The binder covered a surface of bacterial 8-oxo-dGTP diphosphatase made largely of loops and strands, where charged side chains lay among aromatic rings and exposed backbone. The binder was an antibody Fv. All structures and binding effects described here were predicted by computation, and none was measured.

Target sequence: MRSVRVSAAVIRDGDKILAAERGYGEYRGFWEFPGGKREEGESGEDAIIREIKEELGVTIETDGFIATIEHDYPDFHLIMDCYYAHVVEGVIKANEHMALRWISVDEIEGLEWLPADWKVLPFVREKAMHLEDSELNSEHIQKR

Starting design: VH: QITLKESGPTLVKPTQTLTLTCTVSGFSLTEGMVHWIRQPPGKALEWLGVINSIGKPFYNAAFMSRLTITKDNSKNQVVLTMNNMDPVDTATYYCARRNQAHDSLAYWGQGTLVTVSS VL: DIQMTQSPSSLSASVGDRVTITCKASQDVRDGLAWYQQKPGKAPKLLIYDASSRHTGVPDRFSGSGYGTDFTFTISSLQPEDIATYFCQQNRGESITFGQGTKLEIK

A model of the two together, with the target as the first chain:
């Protein structure tokens, strides 16, 4: 089974993340974190910056690696490197996707995610929970 | 081996509803999606719509007020319903499926000619 | 919708000739472009996908190139069995759209 390596961005704006509905291909109508295939010799971060510019028309900066997600689709093995990111320039446009939604952590399970992207959701929920806990329990506490 | 075959009436009167069935084999409708395309005699192919693996349909905006695409996973059937037929809808109707490795339509049915006339 | 403008509309050539057909998209489709062969009374047959990749079993005399809006399909040495109509098709837009076709005949 051949492997396909992709990069995906969990783009944040405050407590919301950007979900995108696929507009073409086998999984048209399923939701994903936007991204695409890495080119030969391209780092995962460079790939996601390039793909987001193509797909959404914006420039992003990455805010850290989330995880590498692996999934077996019928004809290939997916390797997906996931990054948090934020927009630094431009206004988001749906150049390829059928729809784009800014969603809160409470809305995540209401979307029909691609199988691989479902595996990213626990990480996103855990990050949101740690942020809430930190704000409630450690305001004004500095640990550095 | 993946196959698709269109079936249904070959003659429809104006204002009637067309119902065509695509019977598939060699893949599960829970894992693949099926497109409907038509070709008026001597003219370009026109994409009508698609139904995805979870049963969500997507339609060409030019036809969406008259189209319904549904499926029955257990019968391996995808059904096209097109209301208010007109002689300009005379065409060969195809169902088709993409290759799993890319988005182009690698598998086509033989097509069925539907004539709309009084 | 993304309009596909294909040229020429018809073409007559001799066996062994190099044949070139072009397709222009009204909007950027990147590499989401396919080429099909259709013989009378038959369904289309996929030849080229992703602008330049040959589908399994397609002879190497068939090739494609391009990216974005301008695409070219080439038969390097025309054979008698290549008499058909050829279509381009984009699959990046909200609707799939096809070119009007090029009818290829042998002199």
């Amino acid at each position: 089974m051949r492997s396909v390596r992709v990069s995906a961005a969990v783009i944040r704006d405050g407590d919301k993340i950007l979900a995108a509905e696929r507009g073409y291909g086998e999984y048209r109508g399923f939701w994903e974190f936007p991204g695409g295939k890495r080119e030969e010799g391209e780092s995962g971060e460079d790939a996601i910056i390039r793909e987001i510019k193509e797909e959404l028309g914006v420039t992003i900066e990455t805010d850290g690696f989330i995880a590498t997600i692996e999934h077996d689709y019928p004809d290939f093995h997916l390797i997906m490197d996931c990054y948090y990111a934020h927009v630094v320039e431009g206004v988001i446009k749906a150049n390829e996707h059928m729809a784009l939604r800014w969603i809160s952590v409470d809305e995540i399970e209401g979307l029909e995610w691609l199988p691989a992207d479902w595996k990213v959701l626990p990480f996103v929920r855990e990050k949101a929970m740690h942020l809430e806990d930190s704000e409630l329990n450690s305001e004004h506490i500095q640990k550095r | 081996q993946i196959t698709l075959k269109e079936s249904g009436p070959t003659l429809v009167k104006p204002t009637q509803t067309l119902t065509l069935t695509c019977t598939v084999s060699g893949f599960s409708l829970t894992e693949g999606m099926v497109h409907w395309i038509r070709q008026p005699p001597g003219k370009a192919l026109e994409w009508l719509g698609v139904i995805n693996s979870i049963g969500k349909p997507f339609y060409n905006a030019a036809f969406m007020s008259r189209l319904t695409i549904t499926k029955d996973n257990s019968k391996n059937q995808v059904v096209l319903t097109m209301n208010n037929m007109d002689p300009v809808d005379t065409a060969t109707y195809y169902c088709a499926r993409r290759n799993q490795a890319h988005d182009s339509l690698a598998y086509w049915g033989q097509g069925t000619l539907v004539t709309v006339s009084s | 919708d993304i309009q596909m403008t294909q040229s020429p509309s018809s073409l007559s050539a001799s066996v062994g000739d190099r044949v070139t057909i072009t397709c222009k998209a009204s909007q950027d489709v990147r590499d989401g472009l396919a080429w099909y062969q259709q013989k009378p009374g038959k369904a289309p047959k996929l030849l080229i996908y992703d602008a330049s990749s040959r589908h399994t079993g397609v002879p190497d005399r068939f090739s494609g190139s391009g990216y974005g809006t301008d695409f070219t399909f080439t038969i390097s040495s025309l054979q008698p069995e290549d008499i058909a109509t050829y279509f381009c098709q984009q699959n990046r837009g909200e609707s799939i759209t096809f070119g009007q076709g090029t009818k290829l005949e042998i002199k």

Binder residues carry H: (heavy chain) or L: (light chain), and target residues have no prefix. Numbering is sequential along each chain, not by an antibody scheme. Each round made one substitution in the template, the best design so far.

Round 1 tried L:R92Y in CDR-L3, where the arginine rested against Y24. The variant's predicted affinity was lower than the template's. It could not be placed reliably on the target, so its contacts offered no explanation.

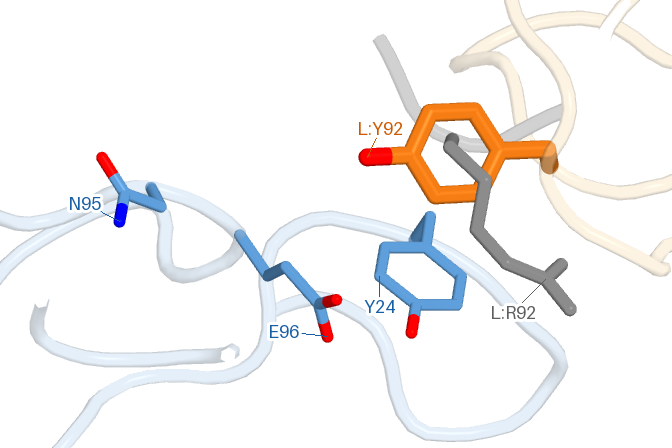
L:R92Y near Y24, N95 and E96, with the old side chain gray, the new one orange and target residues blue. The close-ups each come from a single predicted structure, whose polar contacts are dashed; only those that persist from model to model count as bonds in the text.

Round 2 made H:F58R in CDR-H2, replacing a ring that lay against R28, G29 and M98. The variant was modelled as a weaker binder than the template. Its binding geometry was uncertain, but trading an aromatic face for a positive charge beside R28 was plausibly unfavorable.

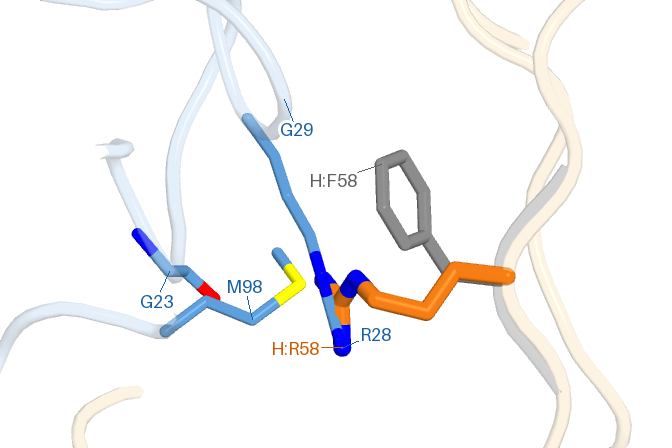
H:F58R, overlaid on the earlier design's pose, with G23, R28, G29 and M98.

Round 3 returned to the arginine on Y24 with L:R92K. The computed grip on the target was looser than before. Again no dependable placement emerged. Since lysine kept the charge, the position seemed to need something more, perhaps arginine's reach or its flat guanidinium group.

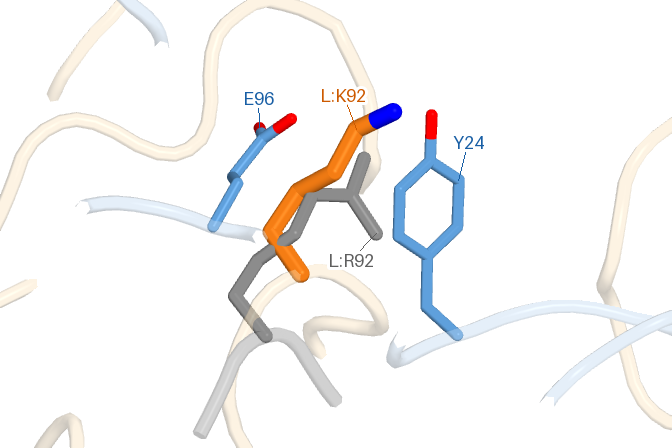
L:R92K with Y24 and E96.

Round 4 introduced H:G32Y in CDR-H1, where the glycine only grazed E26. The prediction was an improvement, and the variant became the template. The tyrosine brushed E26, P74 and D75, the H:M33 backbone gained a hydrogen bond to E26, and H:R97 lost its salt bridge to E26. With such light direct contact, the benefit may have come from a change in how the loops settled.

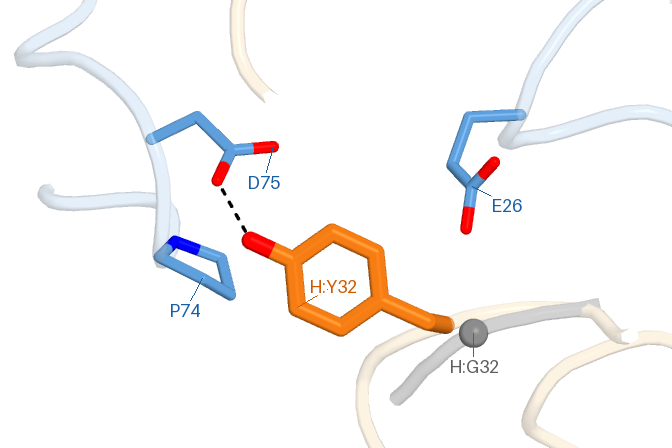
H:G32Y with E26, P74 and D75.

Round 5 tested H:R98L in CDR-H3. The arginine, salt-bridged to E26 at the start, now lay only against G25. Predicted affinity was far higher than the template's, and the substitution was carried forward. The leucine covered G25 and E26, while H:Y32 settled onto P74, H:M33 met G25, and H:R97 formed a salt bridge with D75. A compact nonpolar side chain probably fitted this loop better than a long, charged one, letting its neighbors close in.

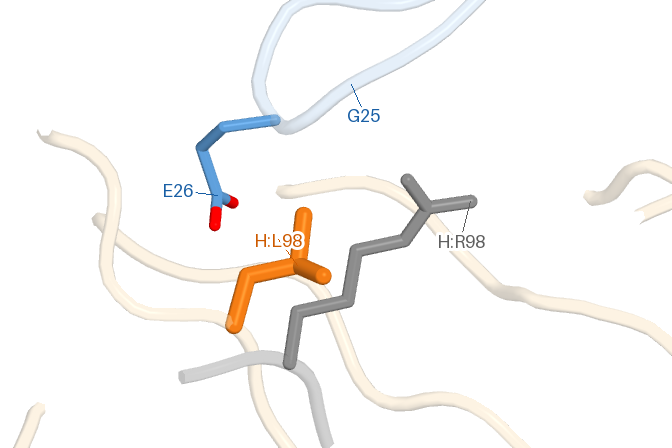
H:R98L with G25 and E26.

Round 6 made H:E31R in CDR-H1, where the glutamate touched P74. The variant was modelled as about equally effective, and the template stayed as it was. Arginine touched P74 too, suggesting that this contact cared little about charge.

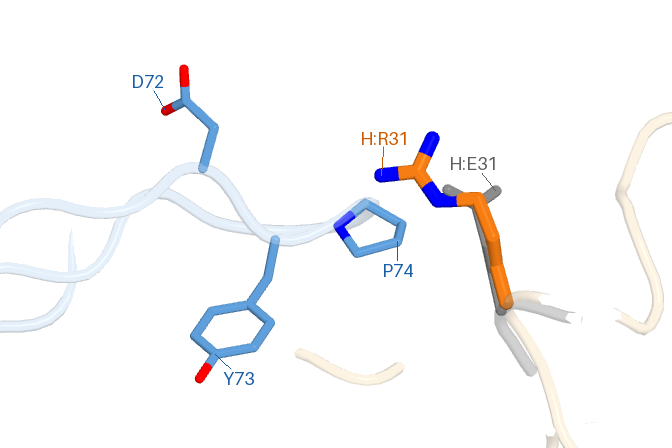
H:E31R with D72, Y73 and P74.

Round 7 tried H:N52E in CDR-H2, whose asparagine hydrogen-bonded to the R28 backbone. The expected grip was far looser than before. The glutamate scarcely met R28, H:I54 lost E112, and H:F58 lost M98, although H:D103 gained a salt bridge with R22. Glutamate is longer and lacks the amide's hydrogen-bond donor, which likely broke the backbone contact and unsettled the surrounding loop.

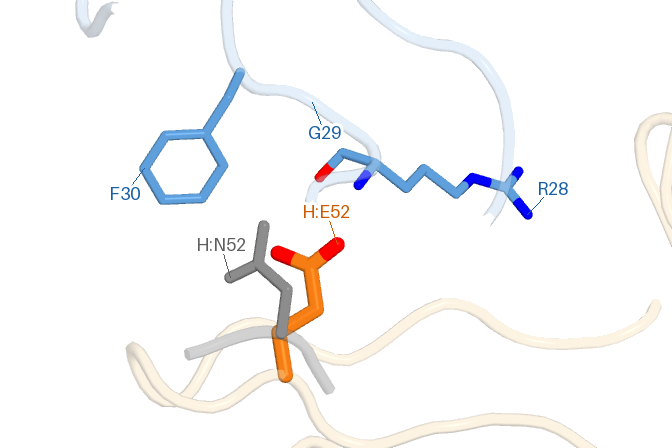
H:N52E with R28, G29 and F30.

Round 8 introduced H:A101F in CDR-H3, where the alanine sat against F76. This registered as a predicted improvement and joined the template. The phenylalanine kept F76 and also reached R2 and V4, apparently covering a largely nonpolar patch that a methyl group could not span.

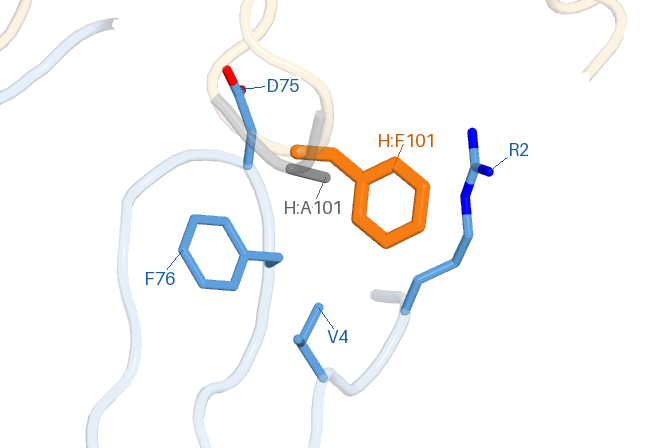
H:A101F with R2, V4, D75 and F76.

Round 9 tested H:F58Y, adding a hydroxyl to the ring on R28, G29 and M98. Computed affinity was about the same, and the template kept phenylalanine. The tyrosine held R28 and M98 but not G29, and the salt bridge between H:K56 and E21 disappeared. Set beside round 2, this suggested that the aromatic ring was what mattered.

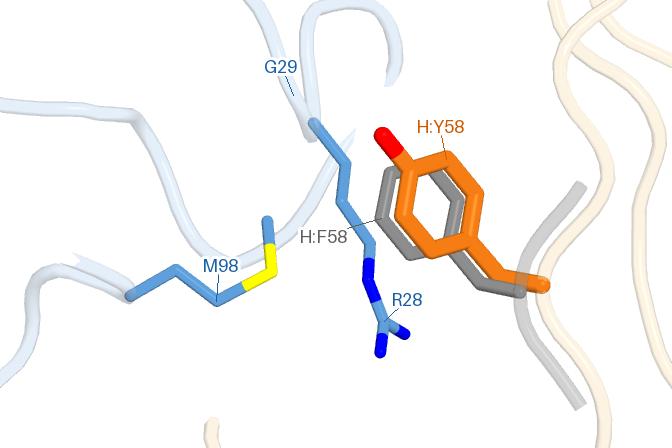
H:F58Y with R28, G29 and M98.

Round 10 made H:Q100L in CDR-H3. The glutamine nestled among E26, P74, D75 and F76, with its backbone hydrogen-bonded to D75. The variant was predicted to be a far weaker binder. Leucine kept those neighbors and added Y27, but the backbone bond was gone, as were the packing of H:Y32 against D75 and a hydrogen bond from framework residue L:Y49 to R2. A branched, nonpolar side chain may have sat poorly between the acidic residues and shifted the loop.

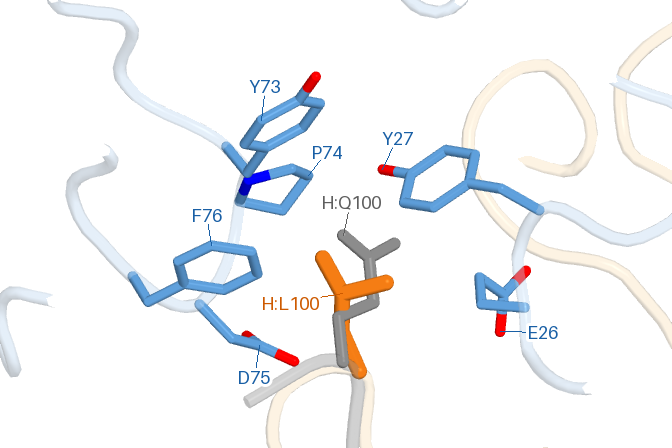
H:Q100L with E26, Y27, Y73, P74, D75 and F76.

Round 11 tried H:D103S in CDR-H3, where the aspartate contacted G25 and hydrogen-bonded to the E26 backbone. The modelled grip was looser than before. Serine only skimmed both residues, probably being too short to keep the bond.

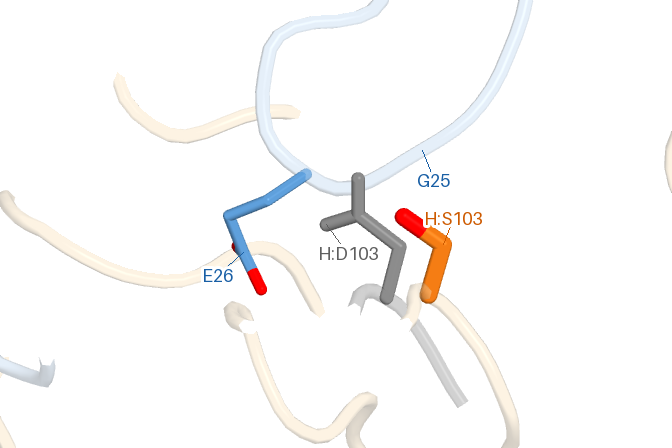
H:D103S with G25 and E26.

Round 12 tested H:Q100V at the glutamine lying among E26, P74, D75 and F76. The computed result was a regression from the template. Valine touched E26, Y27 and D75 but gave up P74, F76 and the backbone bond. H:Y32 also stopped packing against D75, and H:M33 against G25. The short, branched side chain seemed unable to span the site, though the contacts did not explain why leucine had fared worse.

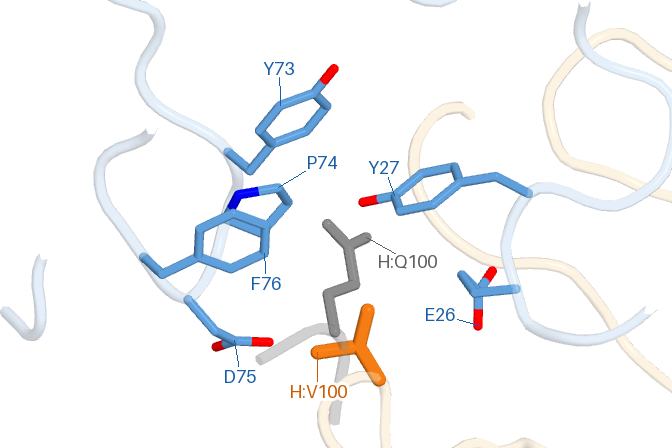
H:Q100V with E26, Y27, Y73, P74, D75 and F76.

Round 13 made H:F101G at the ring that lay over R2, V4 and F76. Predicted affinity was lower than the template's. Glycine made only glancing contact with R2, and L:Y49 lost its hydrogen bond to that residue. Together with round 8, this pointed to a need for bulk on this patch.

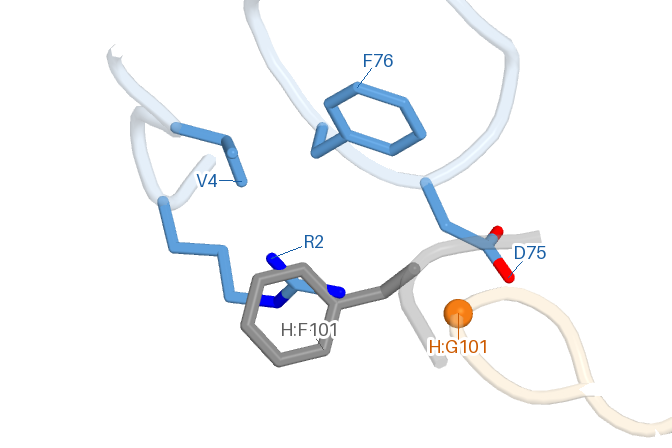
H:F101G with R2, V4, D75 and F76.

Round 14 introduced H:I54L in CDR-H2, where the isoleucine leaned on F30 and E112. The variant was expected to bind about as well as the template and was not adopted. Leucine made the same contacts, so either branching pattern apparently served.

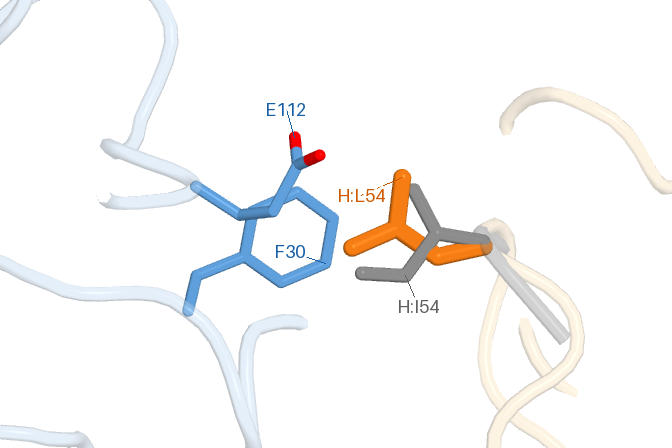
H:I54L with F30 and E112.

Round 15 tried H:K56H in CDR-H2, whose lysine formed a salt bridge with E21. The predicted grip was neither appreciably tighter nor looser, and lysine stayed. Histidine found no lasting contact with the target. As in round 9, the bridge seemed dispensable, perhaps because its attraction barely repaid the cost of shedding water.

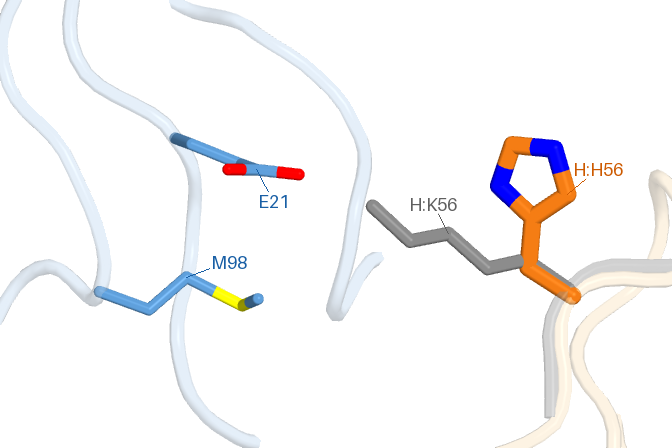
H:K56H with E21 and M98.

Round 16 tested H:Q100H, again replacing the glutamine that touched E26, P74, D75 and F76. The prediction was a step down from the template. Histidine preserved those contacts and the backbone bond to D75 while adding Y27, and H:Y32 gained E26. These contacts did not account for the decline, although a rigid ring may have fitted less comfortably than a flexible amide.

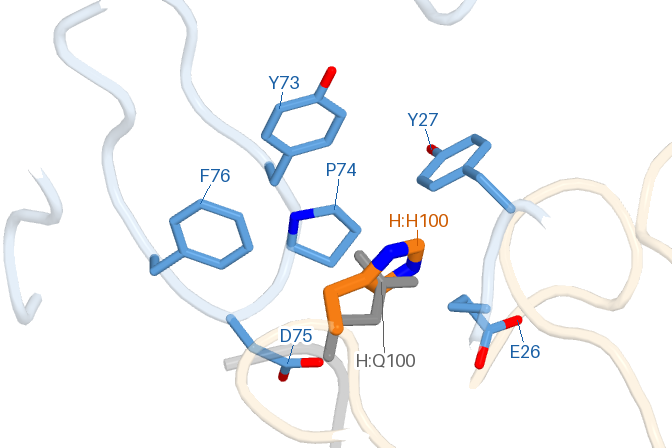
H:Q100H with E26, Y27, Y73, P74, D75 and F76.

Round 17 made H:Y32W. By now the tyrosine lay against P74 and D75 and hydrogen-bonded to D75. Modelled affinity was lower than the template's. Tryptophan contacted E26 and P74 but left D75, H:R97 lost its salt bridge to D75, and H:E31 came off P74. H:Q100 gained a hydrogen bond to Y27 and contact with Y73, but these probably did not offset the disrupted polar network around D75.

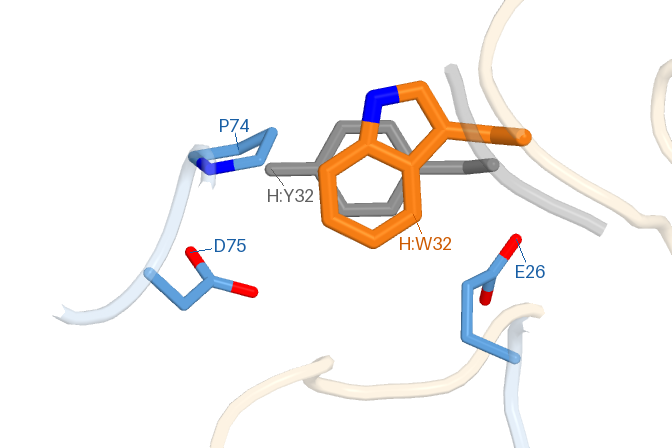
H:Y32W with E26, P74 and D75.

The best design overall was H:G32Y + H:R98L + H:A101F. It was predicted to bind far better than the starting design, and its interface was modelled with confidence.

Final sequence: VH: QITLKESGPTLVKPTQTLTLTCTVSGFSLTEYMVHWIRQPPGKALEWLGVINSIGKPFYNAAFMSRLTITKDNSKNQVVLTMNNMDPVDTATYYCARLNQFHDSLAYWGQGTLVTVSS VL: DIQMTQSPSSLSASVGDRVTITCKASQDVRDGLAWYQQKPGKAPKLLIYDASSRHTGVPDRFSGSGYGTDFTFTISSLQPEDIATYFCQQNRGESITFGQGTKLEIK

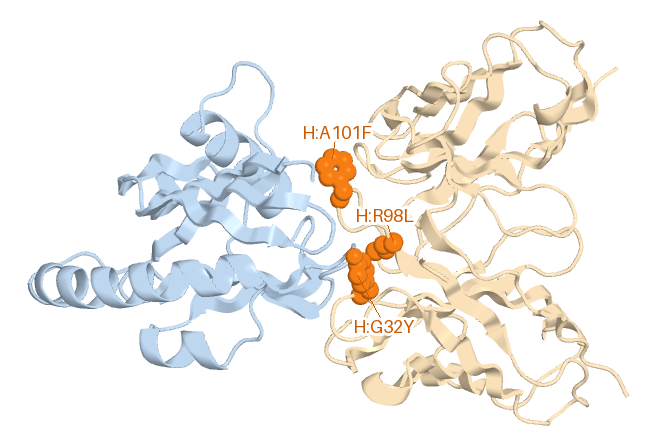
The whole final complex, with the target pale blue, the binder pale orange and the side chains of H:G32Y + H:R98L + H:A101F as orange spheres.

The predictions favored a binder that held both the Y24 to R28 loop and the P74 to F76 stretch. On the first, they preferred nonpolar leucine to arginine at H:98, with H:N52 and H:D103 supplying hydrogen bonds to the target's backbone and L:R92 lying on Y24 while pairing with E96. On the second, they favored tyrosine at H:32, bonded to D75 alongside H:R97, and a large hydrophobic ring at H:101 extending from F76 to R2 and V4. Glutamine at H:100 bridged the two regions and outranked every replacement tried. An aromatic ring suited H:58, either isoleucine or leucine suited H:54, and H:31 and H:56 tolerated the substitutions tested.

The predictions weighed most heavily against glutamate at H:52 and leucine at H:100. They also disfavored arginine at H:58, tyrosine or lysine at L:92, glycine or tryptophan at H:32, small residues at H:101 and serine at H:103. Added bulk was favored where it covered nonpolar surface and left the hydrogen-bond network in place.